The target is flagellar protein FlgN from Clostridium.

Target sequence: MNNKLNDILIKEKQAIGEVLNLLEQQYNLIVKDDALGLESIISNIEKSNKEIAIVEMERRKITKGRSMKEVIDEYKDKELEKNYDDCIMLLEETKMQKDSNSILLKQALNYTNAMINMLKPQDKGAINTYNSYGKIRR

Starting nanobody, numbered sequentially: QVQLVESGGGLVQAGGSLRLSCAASGSTSSIRAMGWYRQAPGKQRDFLAVIRSGDVISYADSVKGRFTISRDNAKNTAYLQMNSLKVEDTAVYYCAAGDRFSGDFDYWGQGTQVTVSS

In silico complex, binder last:
């Protein structure tokens, strides 16, 4: 029983690690402004997230709805606890990388929107009729 | 401070194998991951493989099935076993280490040349 659950947790941490790796690649693609790379990596990330969901379904069948903390406390298995702790640490790292990527993407979009707004005529009364170039908004 | 020293590069015929080593020294307790990259002349540096805490491994698609990364935690050393080498694998190979948050490593080696002849 615990050999099967340990094998599943090993699969789970490898699947989480692949998502983390793809998110790290995504960060570099954003920094490099590599539009083709950014387009192609999306499907890889989606596929890797689906793999995590499949492994989690397999794990839940074995644990039968109990939490991993309850199962670890029941079996007193140090290997099981370590594999679970590794998954938790990888999930935390993955969340941090996802948040960093989201911030970087939002900054790139805000810069592009600011540049577009600089080039548009201002639609705000008399200012827009004659000096929209000098009215840059932040 | 962490220092990384690569070894094991050299000249090999296509179809052959090489094993690279990367020994880390210094304040190695901060290392959560070790990885391998390469850079051919006139090209960007390419990711190859990473091994993380818990022996979680990822590979670039271009090297899956041919390259194997491993780590000896007691020696703070990572290895890259490269099989079925192709002329296109000719590059300088770099070891990297750190926590790799935000897609980059803190520490890099000087690199080791791998040349694959036809």
């Amino acid at each position: 029983m615990n050999n099967k659950l340990n094998d599943i947790l090993i699969k789970e941490k490898q699947a989480i690690g692949e998502v983390l790796n793809l998110l790290e690649q995504q960060y570099n693609l954003i920094v490099k402004d590599d539009a083709l790379g950014l387009e192609s990596i999306i499907s890889n990330i989606e596929k890797s997230n689906k793999e995590i969901a499949i492994v989690e379904m397999e794990r839940r069948k074995i644990t039968k709805g109990r939490s991993m903390k309850e199962v670890i406390d029941e079996y007193k298995d140090k290997e099981l606890e370590k594999n679970y702790d590794d998954c938790i640490m990888l999930l935390e790292e993955t969340k941090m990388q996802k948040d960093s990527n989201s911030i970087l993407l939002k900054q790139a979009l805000n810069y592009t929107n600011a540049m577009i707004n600089m080039l548009k005529p201002q639609d705000k009364g008399a200012i827009n009729t004659y000096n929209s170039y000098g009215k840059i908004r932040r | 401070q962490v220092q990384l020293v690569e070894s094991g590069g050299g000249l090999v015929q296509a179809g052959g194998s090489l094993r690279l080593s990367c020994a880390a020294s210094g304040s190695t307790s901060s290392i959560r991951a070790m990885g391998w990259y390469r850079q051919a002349p006139g090209k960007q540096r390419d990711f190859l493989a990473v091994i993380r805490s818990g022996d979680v491994i990822s590979y670039a698609d271009s090297v899956k099935g041919r390259f194997t990364i491993s780590r000896d935690n007691a020696k703070n050393t990572a290895y890259l076993q490269m099989n079925s080498l192709k002329v296109e694998d000719t590059a300088v190979y770099y070891c990297a280490a750190g926590d790799r948050f935000s897609g980059d490593f803190d520490y890099w080696g000087q690199g080791t040349q791998v040349t694959v002849s036809s």

All structures and outcomes here are computed, so every statement about binding is a prediction from a modelled interface, not a measurement.

Problem: With the starting nanobody as the reference, what comes of changing Arg52 to Tyr in CDR2 and Gly103 to Arg in CDR3?

Solution: The variant ranks far worse and has no reliable pose. In the reference, Arg52 lies against the target's Leu20 and forms a salt bridge with Glu24, while the Gly103 backbone hydrogen-bonds to the target's Gln97. Tyrosine cannot make that salt bridge, but the trial does not separate the two changes.

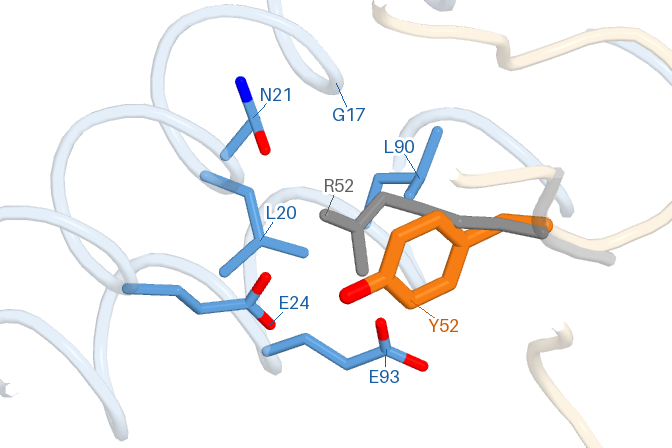
Arg52 to Tyr near the target's Leu20 and Glu24, with the old side chain gray, the new one orange and target residues blue. Each close-up shows one of several predicted models, with close polar atoms joined by dashes; some don't hold up in repeat predictions, and the text doesn't count them.

Problem: How does Gly103 to Asp fare alone?

Solution: It is a much poorer predicted binder, with no convincing placement. Glycine's backbone bond to the target's Gln97 needs no side chain. Aspartate adds a negative charge near the target's Glu24, so repulsion is a plausible cause.

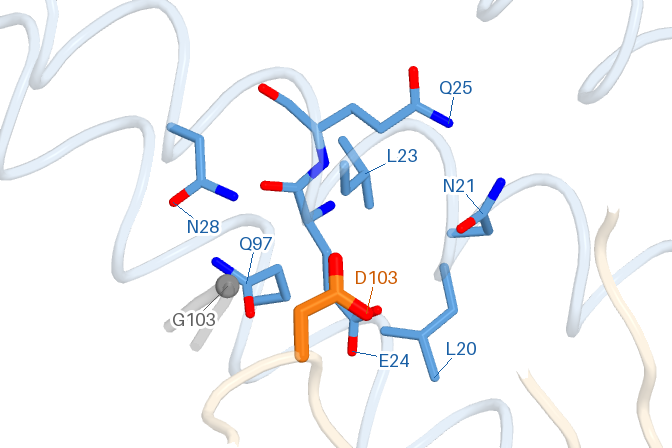
Gly103 to Asp, with the target's Glu24, Asn28 and Gln97.

Problem: What happens in CDR1 on changing Arg32 to Tyr?

Solution: The design ranks far worse, and its pose becomes uncertain. Arg32 forms a salt bridge with the target's Glu93, and a neutral aromatic ring probably suits this acidic spot less than a flexible, positive side chain.

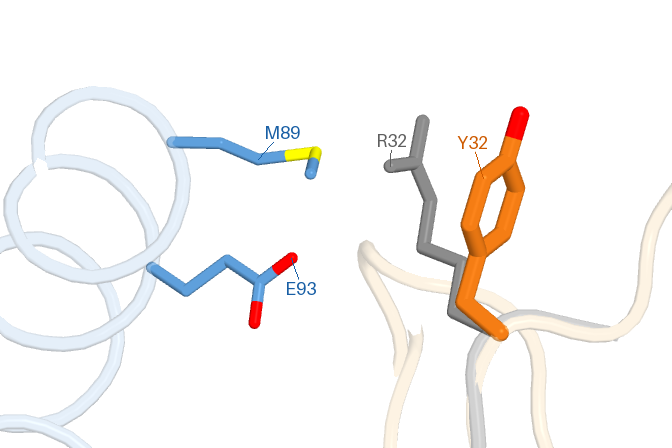
Arg32 to Tyr beside the target's Met89 and Glu93.

Problem: What is the effect of Asp55 to His in CDR2?

Solution: This gives a far poorer predicted binder that the model cannot place confidently. Asp55 has no consistent contact with the target, so contacts do not explain the drop.

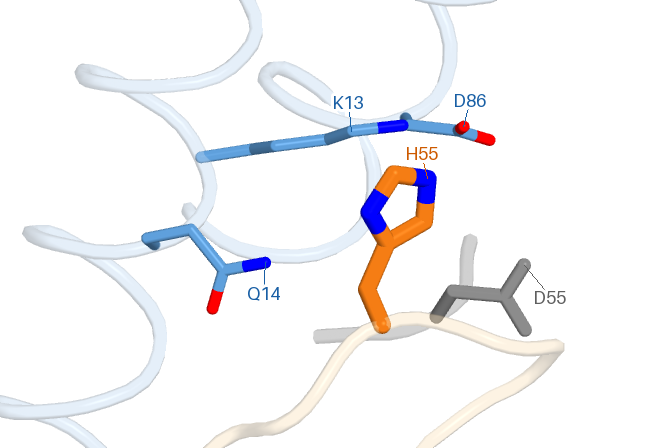
Asp55 to His, with the target's Lys13, Gln14 and Asp86.

Problem: How do Ile57 to Glu in CDR2 and Gly103 to Ser do together?

Solution: They rank far worse, leaving no dependable pose. Ile57 makes no lasting target contact, whereas Gly103 has its backbone bond to the target's Gln97. Either change could disturb its loop.

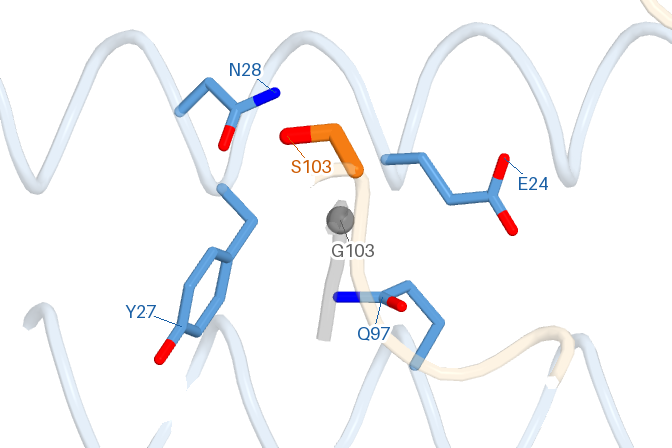
Gly103 to Ser near the target's Glu24, Tyr27 and Gln97.

Problem: What about Gly54 to Asn in CDR2 with Gly103 to Gln?

Solution: The ranking is about level, and the reference stays. The nanobody shifts on the target. Asn54 keeps the backbone bond to the target's Lys13 and adds packing on Asp86, while Gln103 trades the target's Gln97 for hydrogen bonds to Asn21 and Glu24.

The binder's Phe101 gains contacts with the target's Met89, Leu90 and Glu93, but Arg52 loses both Leu20 and Glu24. Gains and losses seem to cancel.

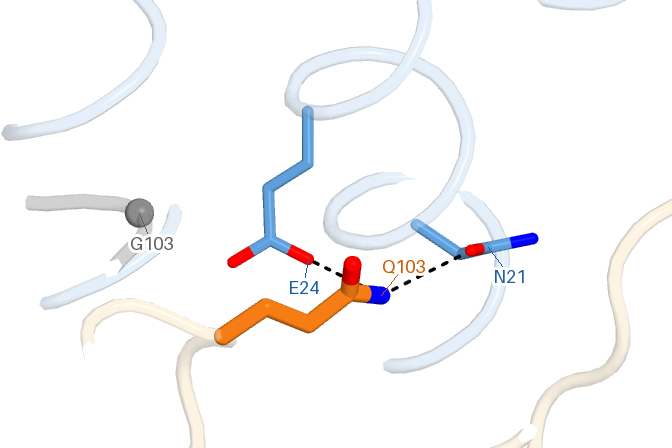
Gly103 to Gln, with the target's Asn21 and Glu24.

Problem: Where does Ser58 to Lys in CDR2, paired with Gly103 to Val, leave the design?

Solution: It ranks far worse, without a trustworthy pose. Ser58 rests against the target's Asn21, where a long lysine may fit badly. Valine could also restrict the backbone that bonds to the target's Gln97.

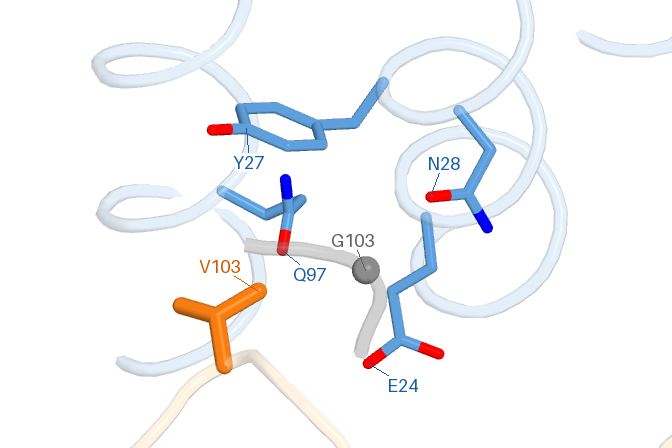
Gly103 to Val near the target's Glu24, Tyr27 and Gln97.

Problem: What follows from Arg52 to Gly together with Ser58 to Arg?

Solution: The result is a poorer predicted binder, with an unresolved pose. Glycine removes the side chain that meets the target's Leu20 and Glu24. A new arginine beside the target's Asn21 apparently does not compensate, and may do harm itself.

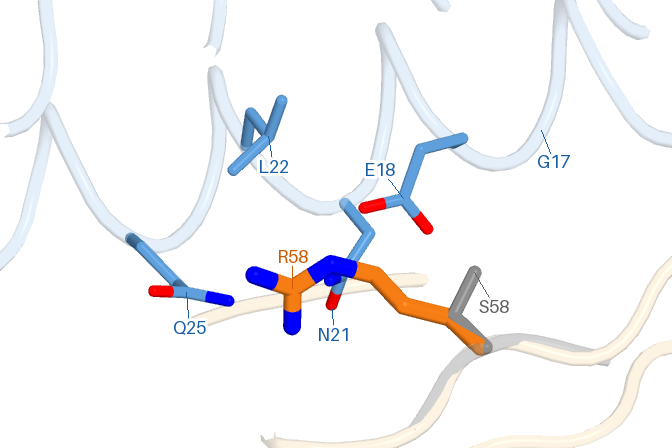
Ser58 to Arg, with the target's Glu18, Asn21 and Gln25.

Problem: How does CDR3 respond to Phe101 to Asn?

Solution: The variant ranks better and becomes the reference. Phenylalanine lies against the target's Glu93 and Met96. Asparagine instead packs against Leu90 and Glu93, and hydrogen-bonds to Glu93 through both backbone and side chain. A smaller residue may let the loop settle more comfortably against this helix.

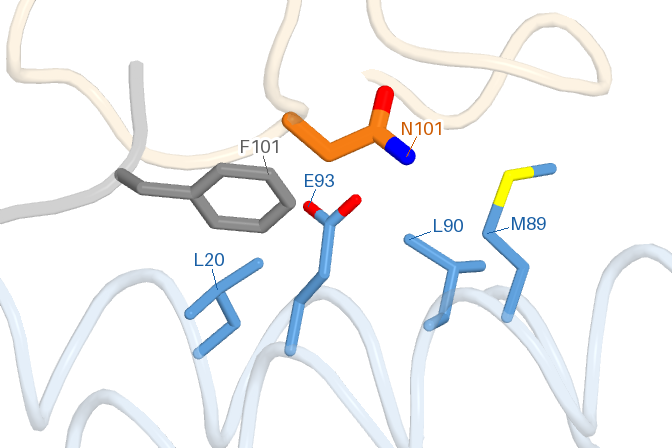
Phe101 to Asn among the target's Met89, Leu90 and Glu93.

Problem: On the design carrying Asn101, what does Ile57 to His do?

Solution: It makes a much poorer predicted binder, with no settled pose. Ile57 only grazes the target's Gln14, which explains little. Its hydrophobic side chain might instead support the nanobody's own structure.

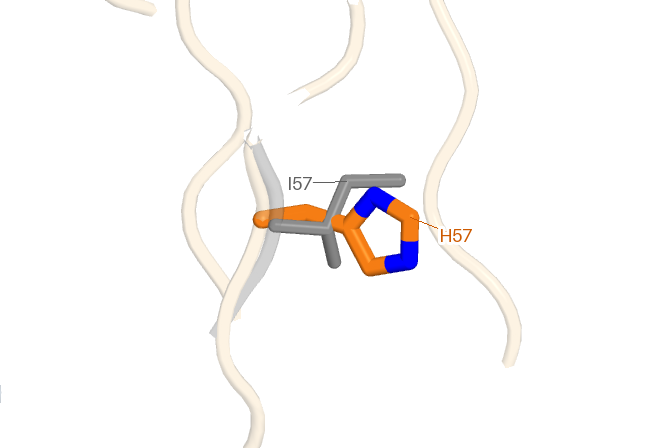
Ile57 to His, with no target residue close enough to draw.

Problem: How does Asp55 to Asn compare with the reference?

Solution: It ranks far worse, and the pose is unreliable. Asp55 merely brushes the target's Gln14. Asparagine keeps its size but removes its charge, as histidine also removes it, so the negative charge may matter in a way the contacts do not show.

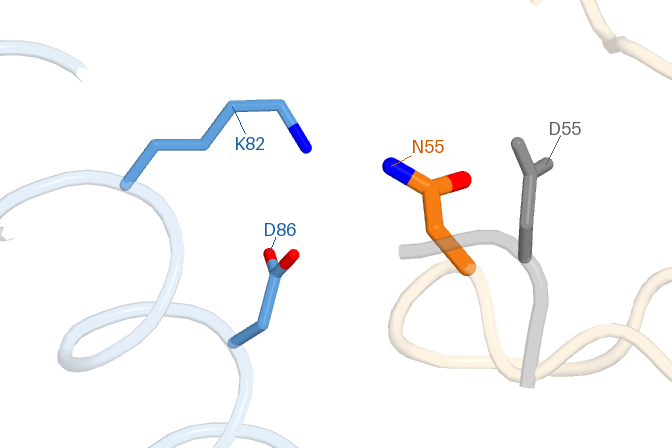
Asp55 to Asn, with the target's Lys82 and Asp86.

Problem: What results from Arg32 to Phe plus Arg100 to Gly in CDR3?

Solution: The pair is a far poorer predicted binder and cannot be placed with confidence. In this reference, Arg32 meets the target's Met89 and forms a salt bridge with Glu93, while Arg100 lightly touches Glu93 and Met96. Removing two positive charges near that glutamate is a likely cost, though their shares are unknown.

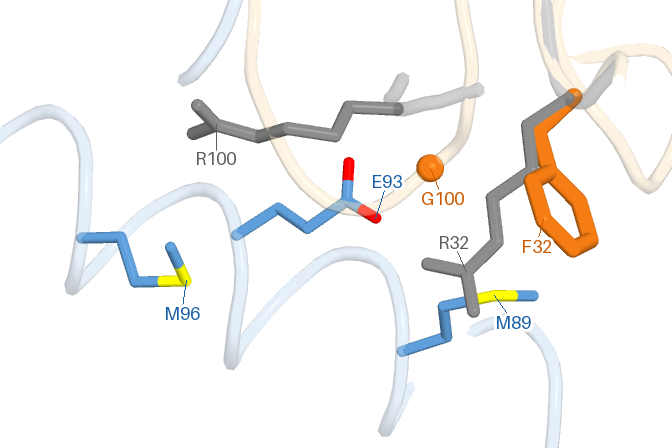
Arg32 to Phe and Arg100 to Gly, with the target's Met89, Glu93 and Met96.

Problem: What happens with Arg32 to Lys and Gly103 to Arg?

Solution: This design ranks far better, and both changes enter the reference. Lys32 gives up the salt bridge to the target's Glu93 and only skims Met89, but the binder's Arg100 now pairs with Glu93, and Ser102 packs there too. The Gly103 backbone already bonds to the target's Glu24 in the outgoing reference; arginine keeps that bond and adds packing. The binder's Val56 loses contact with the target's Gln14.

Positive side chains now attend both glutamates, which may explain the gain, but neither change can be credited alone. Arg103 also appears in the first trial, alongside Tyr52, so its context evidently matters.

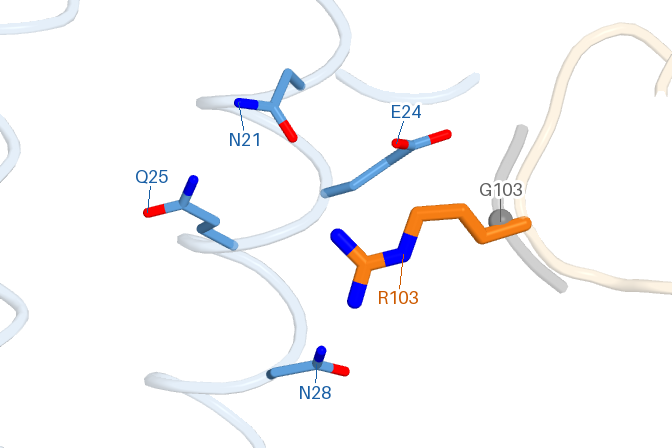
Gly103 to Arg, with the target's Asn21, Glu24, Gln25 and Asn28.

Problem: What is the outcome of Ser102 to Pro with Arg103 to Ser, both in CDR3?

Solution: It is a much poorer predicted binder. Position 102 moves from the target's Glu93 to Glu24, and position 103 from Glu24 to Tyr27 and Gln97. The binder's Asn101 also turns toward the target's Glu24 and Gln97, leaving Leu90 and Glu93, and Arg100 loses its salt bridge. The loop's withdrawal from Glu93 probably outweighs its new contacts.

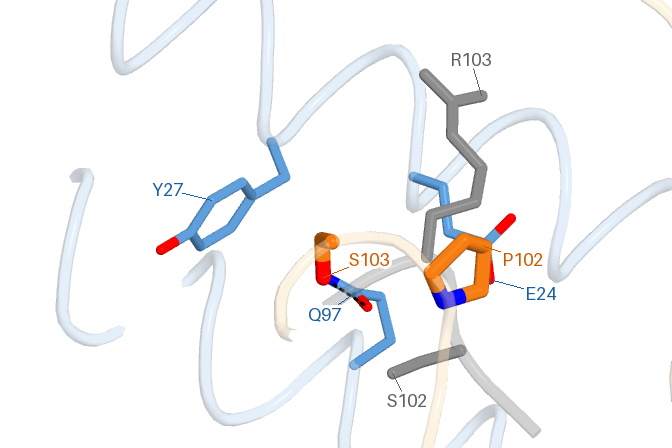
Ser102 to Pro and Arg103 to Ser, with the target's Glu24, Tyr27 and Gln97.

Problem: How do Ser58 to Asn and Asn101 to Ala fare?

Solution: Together they give a better predicted binder, which becomes the reference. Asn58 rests on the target's Asn21, as serine does. Position 101 exchanges the target's Leu90 and Glu93 for Met89, a reasonable partner for alanine's methyl group. The binder's Ser53 also reaches Met89, while Ser102 leaves Glu93. Closer packing around the methionine may help, but neither change is tested alone.

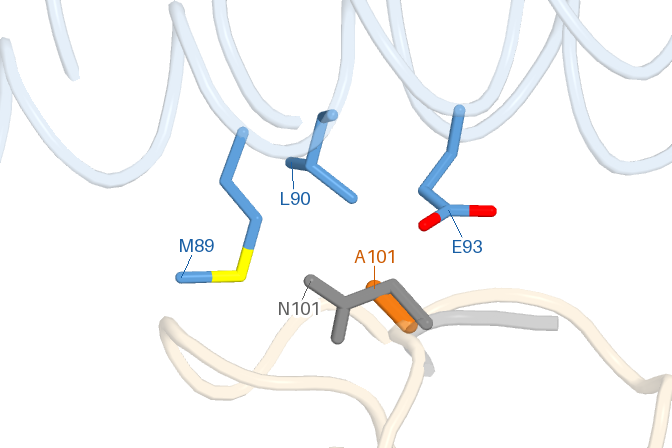
Asn101 to Ala beside the target's Met89, Leu90 and Glu93.

Problem: What do Asn58 to Thr and Arg103 to Ser do to this reference?

Solution: The variant ranks far worse. Thr58 still touches the target's Asn21. Ser103 hydrogen-bonds to the target's Glu24 but loses the packing and salt bridge that Arg103 has in this reference. That loss is the clearest suspect, although threonine may contribute.

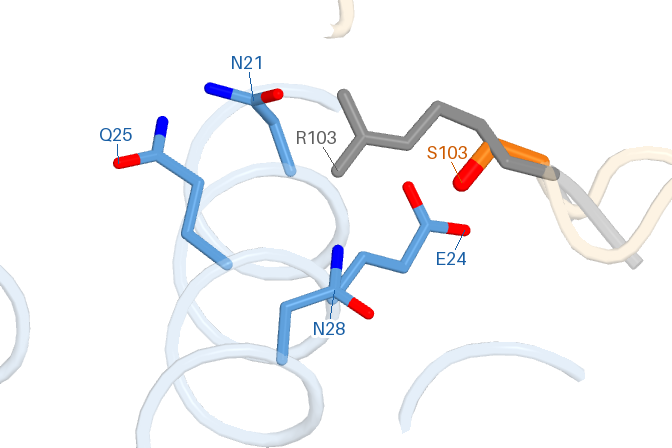
Arg103 to Ser, with the target's Asn21, Glu24 and Asn28.

Problem: What does Asn58 to Leu do alone?

Solution: It yields a far poorer predicted binder with a doubtful pose. Leucine is close to asparagine in size, but its hydrocarbon side chain probably suits the polar surface around the target's Asn21 badly.

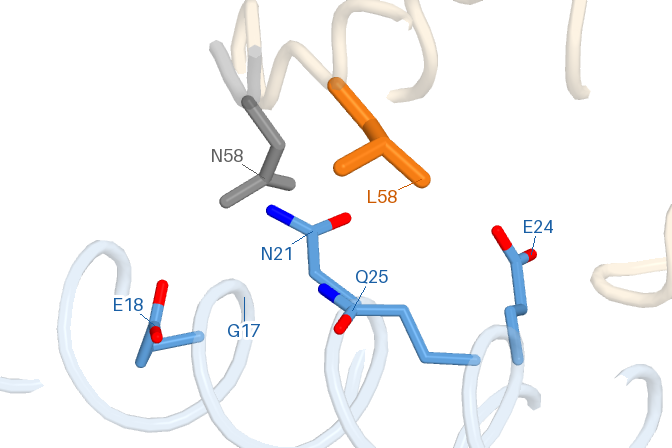
Asn58 to Leu near the target's Glu18, Asn21 and Gln25.

Problem: And what of Asn58 to Val?

Solution: This also ranks far worse, with no firm placement. A smaller hydrophobic residue does not stand in for asparagine against the target's Asn21, suggesting that polarity matters as well as size.

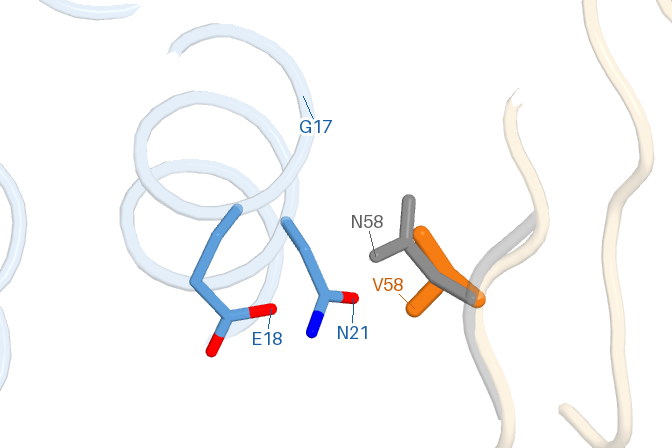
Asn58 to Val, with the target's Gly17, Glu18 and Asn21.

The best design overall carries Arg32 to Lys, Ser58 to Asn, Phe101 to Ala and Gly103 to Arg. It ranks far better than the start and has a confident predicted interface.

Final sequence: QVQLVESGGGLVQAGGSLRLSCAASGSTSSIKAMGWYRQAPGKQRDFLAVIRSGDVINYADSVKGRFTISRDNAKNTAYLQMNSLKVEDTAVYYCAAGDRASRDFDYWGQGTQVTVSS

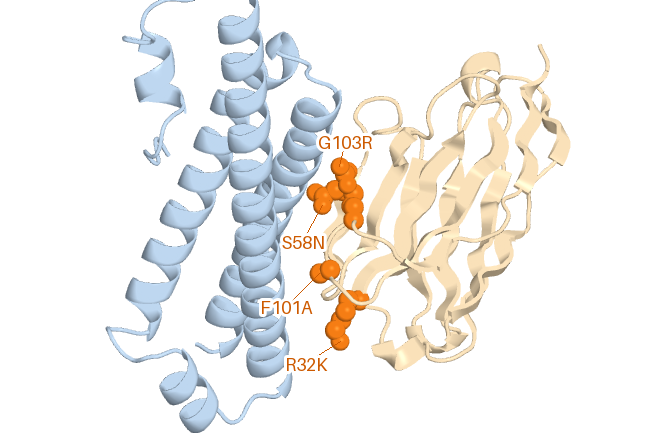
The whole final complex, with the target pale blue, the binder pale orange and side chains that differ from the start as orange spheres.

On this helical face of FlgN, the predictions favor positive side chains at two glutamates: the binder's Arg52 and Arg103 at the target's Glu24, and Arg100 at Glu93. The target's Met89 is met by the binder's Lys32, Ser53 and Ala101, with small residues preferred to phenylalanine at 101. In CDR2, Gly54 bonds through its backbone to the target's Lys13, Val56 packs against Lys13 and Leu90, and position 58 does best with serine or asparagine against Asn21.

The predictions also favor keeping the binder's Asp55 and Ile57, despite their scant contacts. They weigh against aromatic residues at 32, hydrophobic residues at 58 and aspartate at 103. With less certainty, because the changes come in pairs, they also discourage replacing the interface arginines, long positive residues at 58 and proline at 102.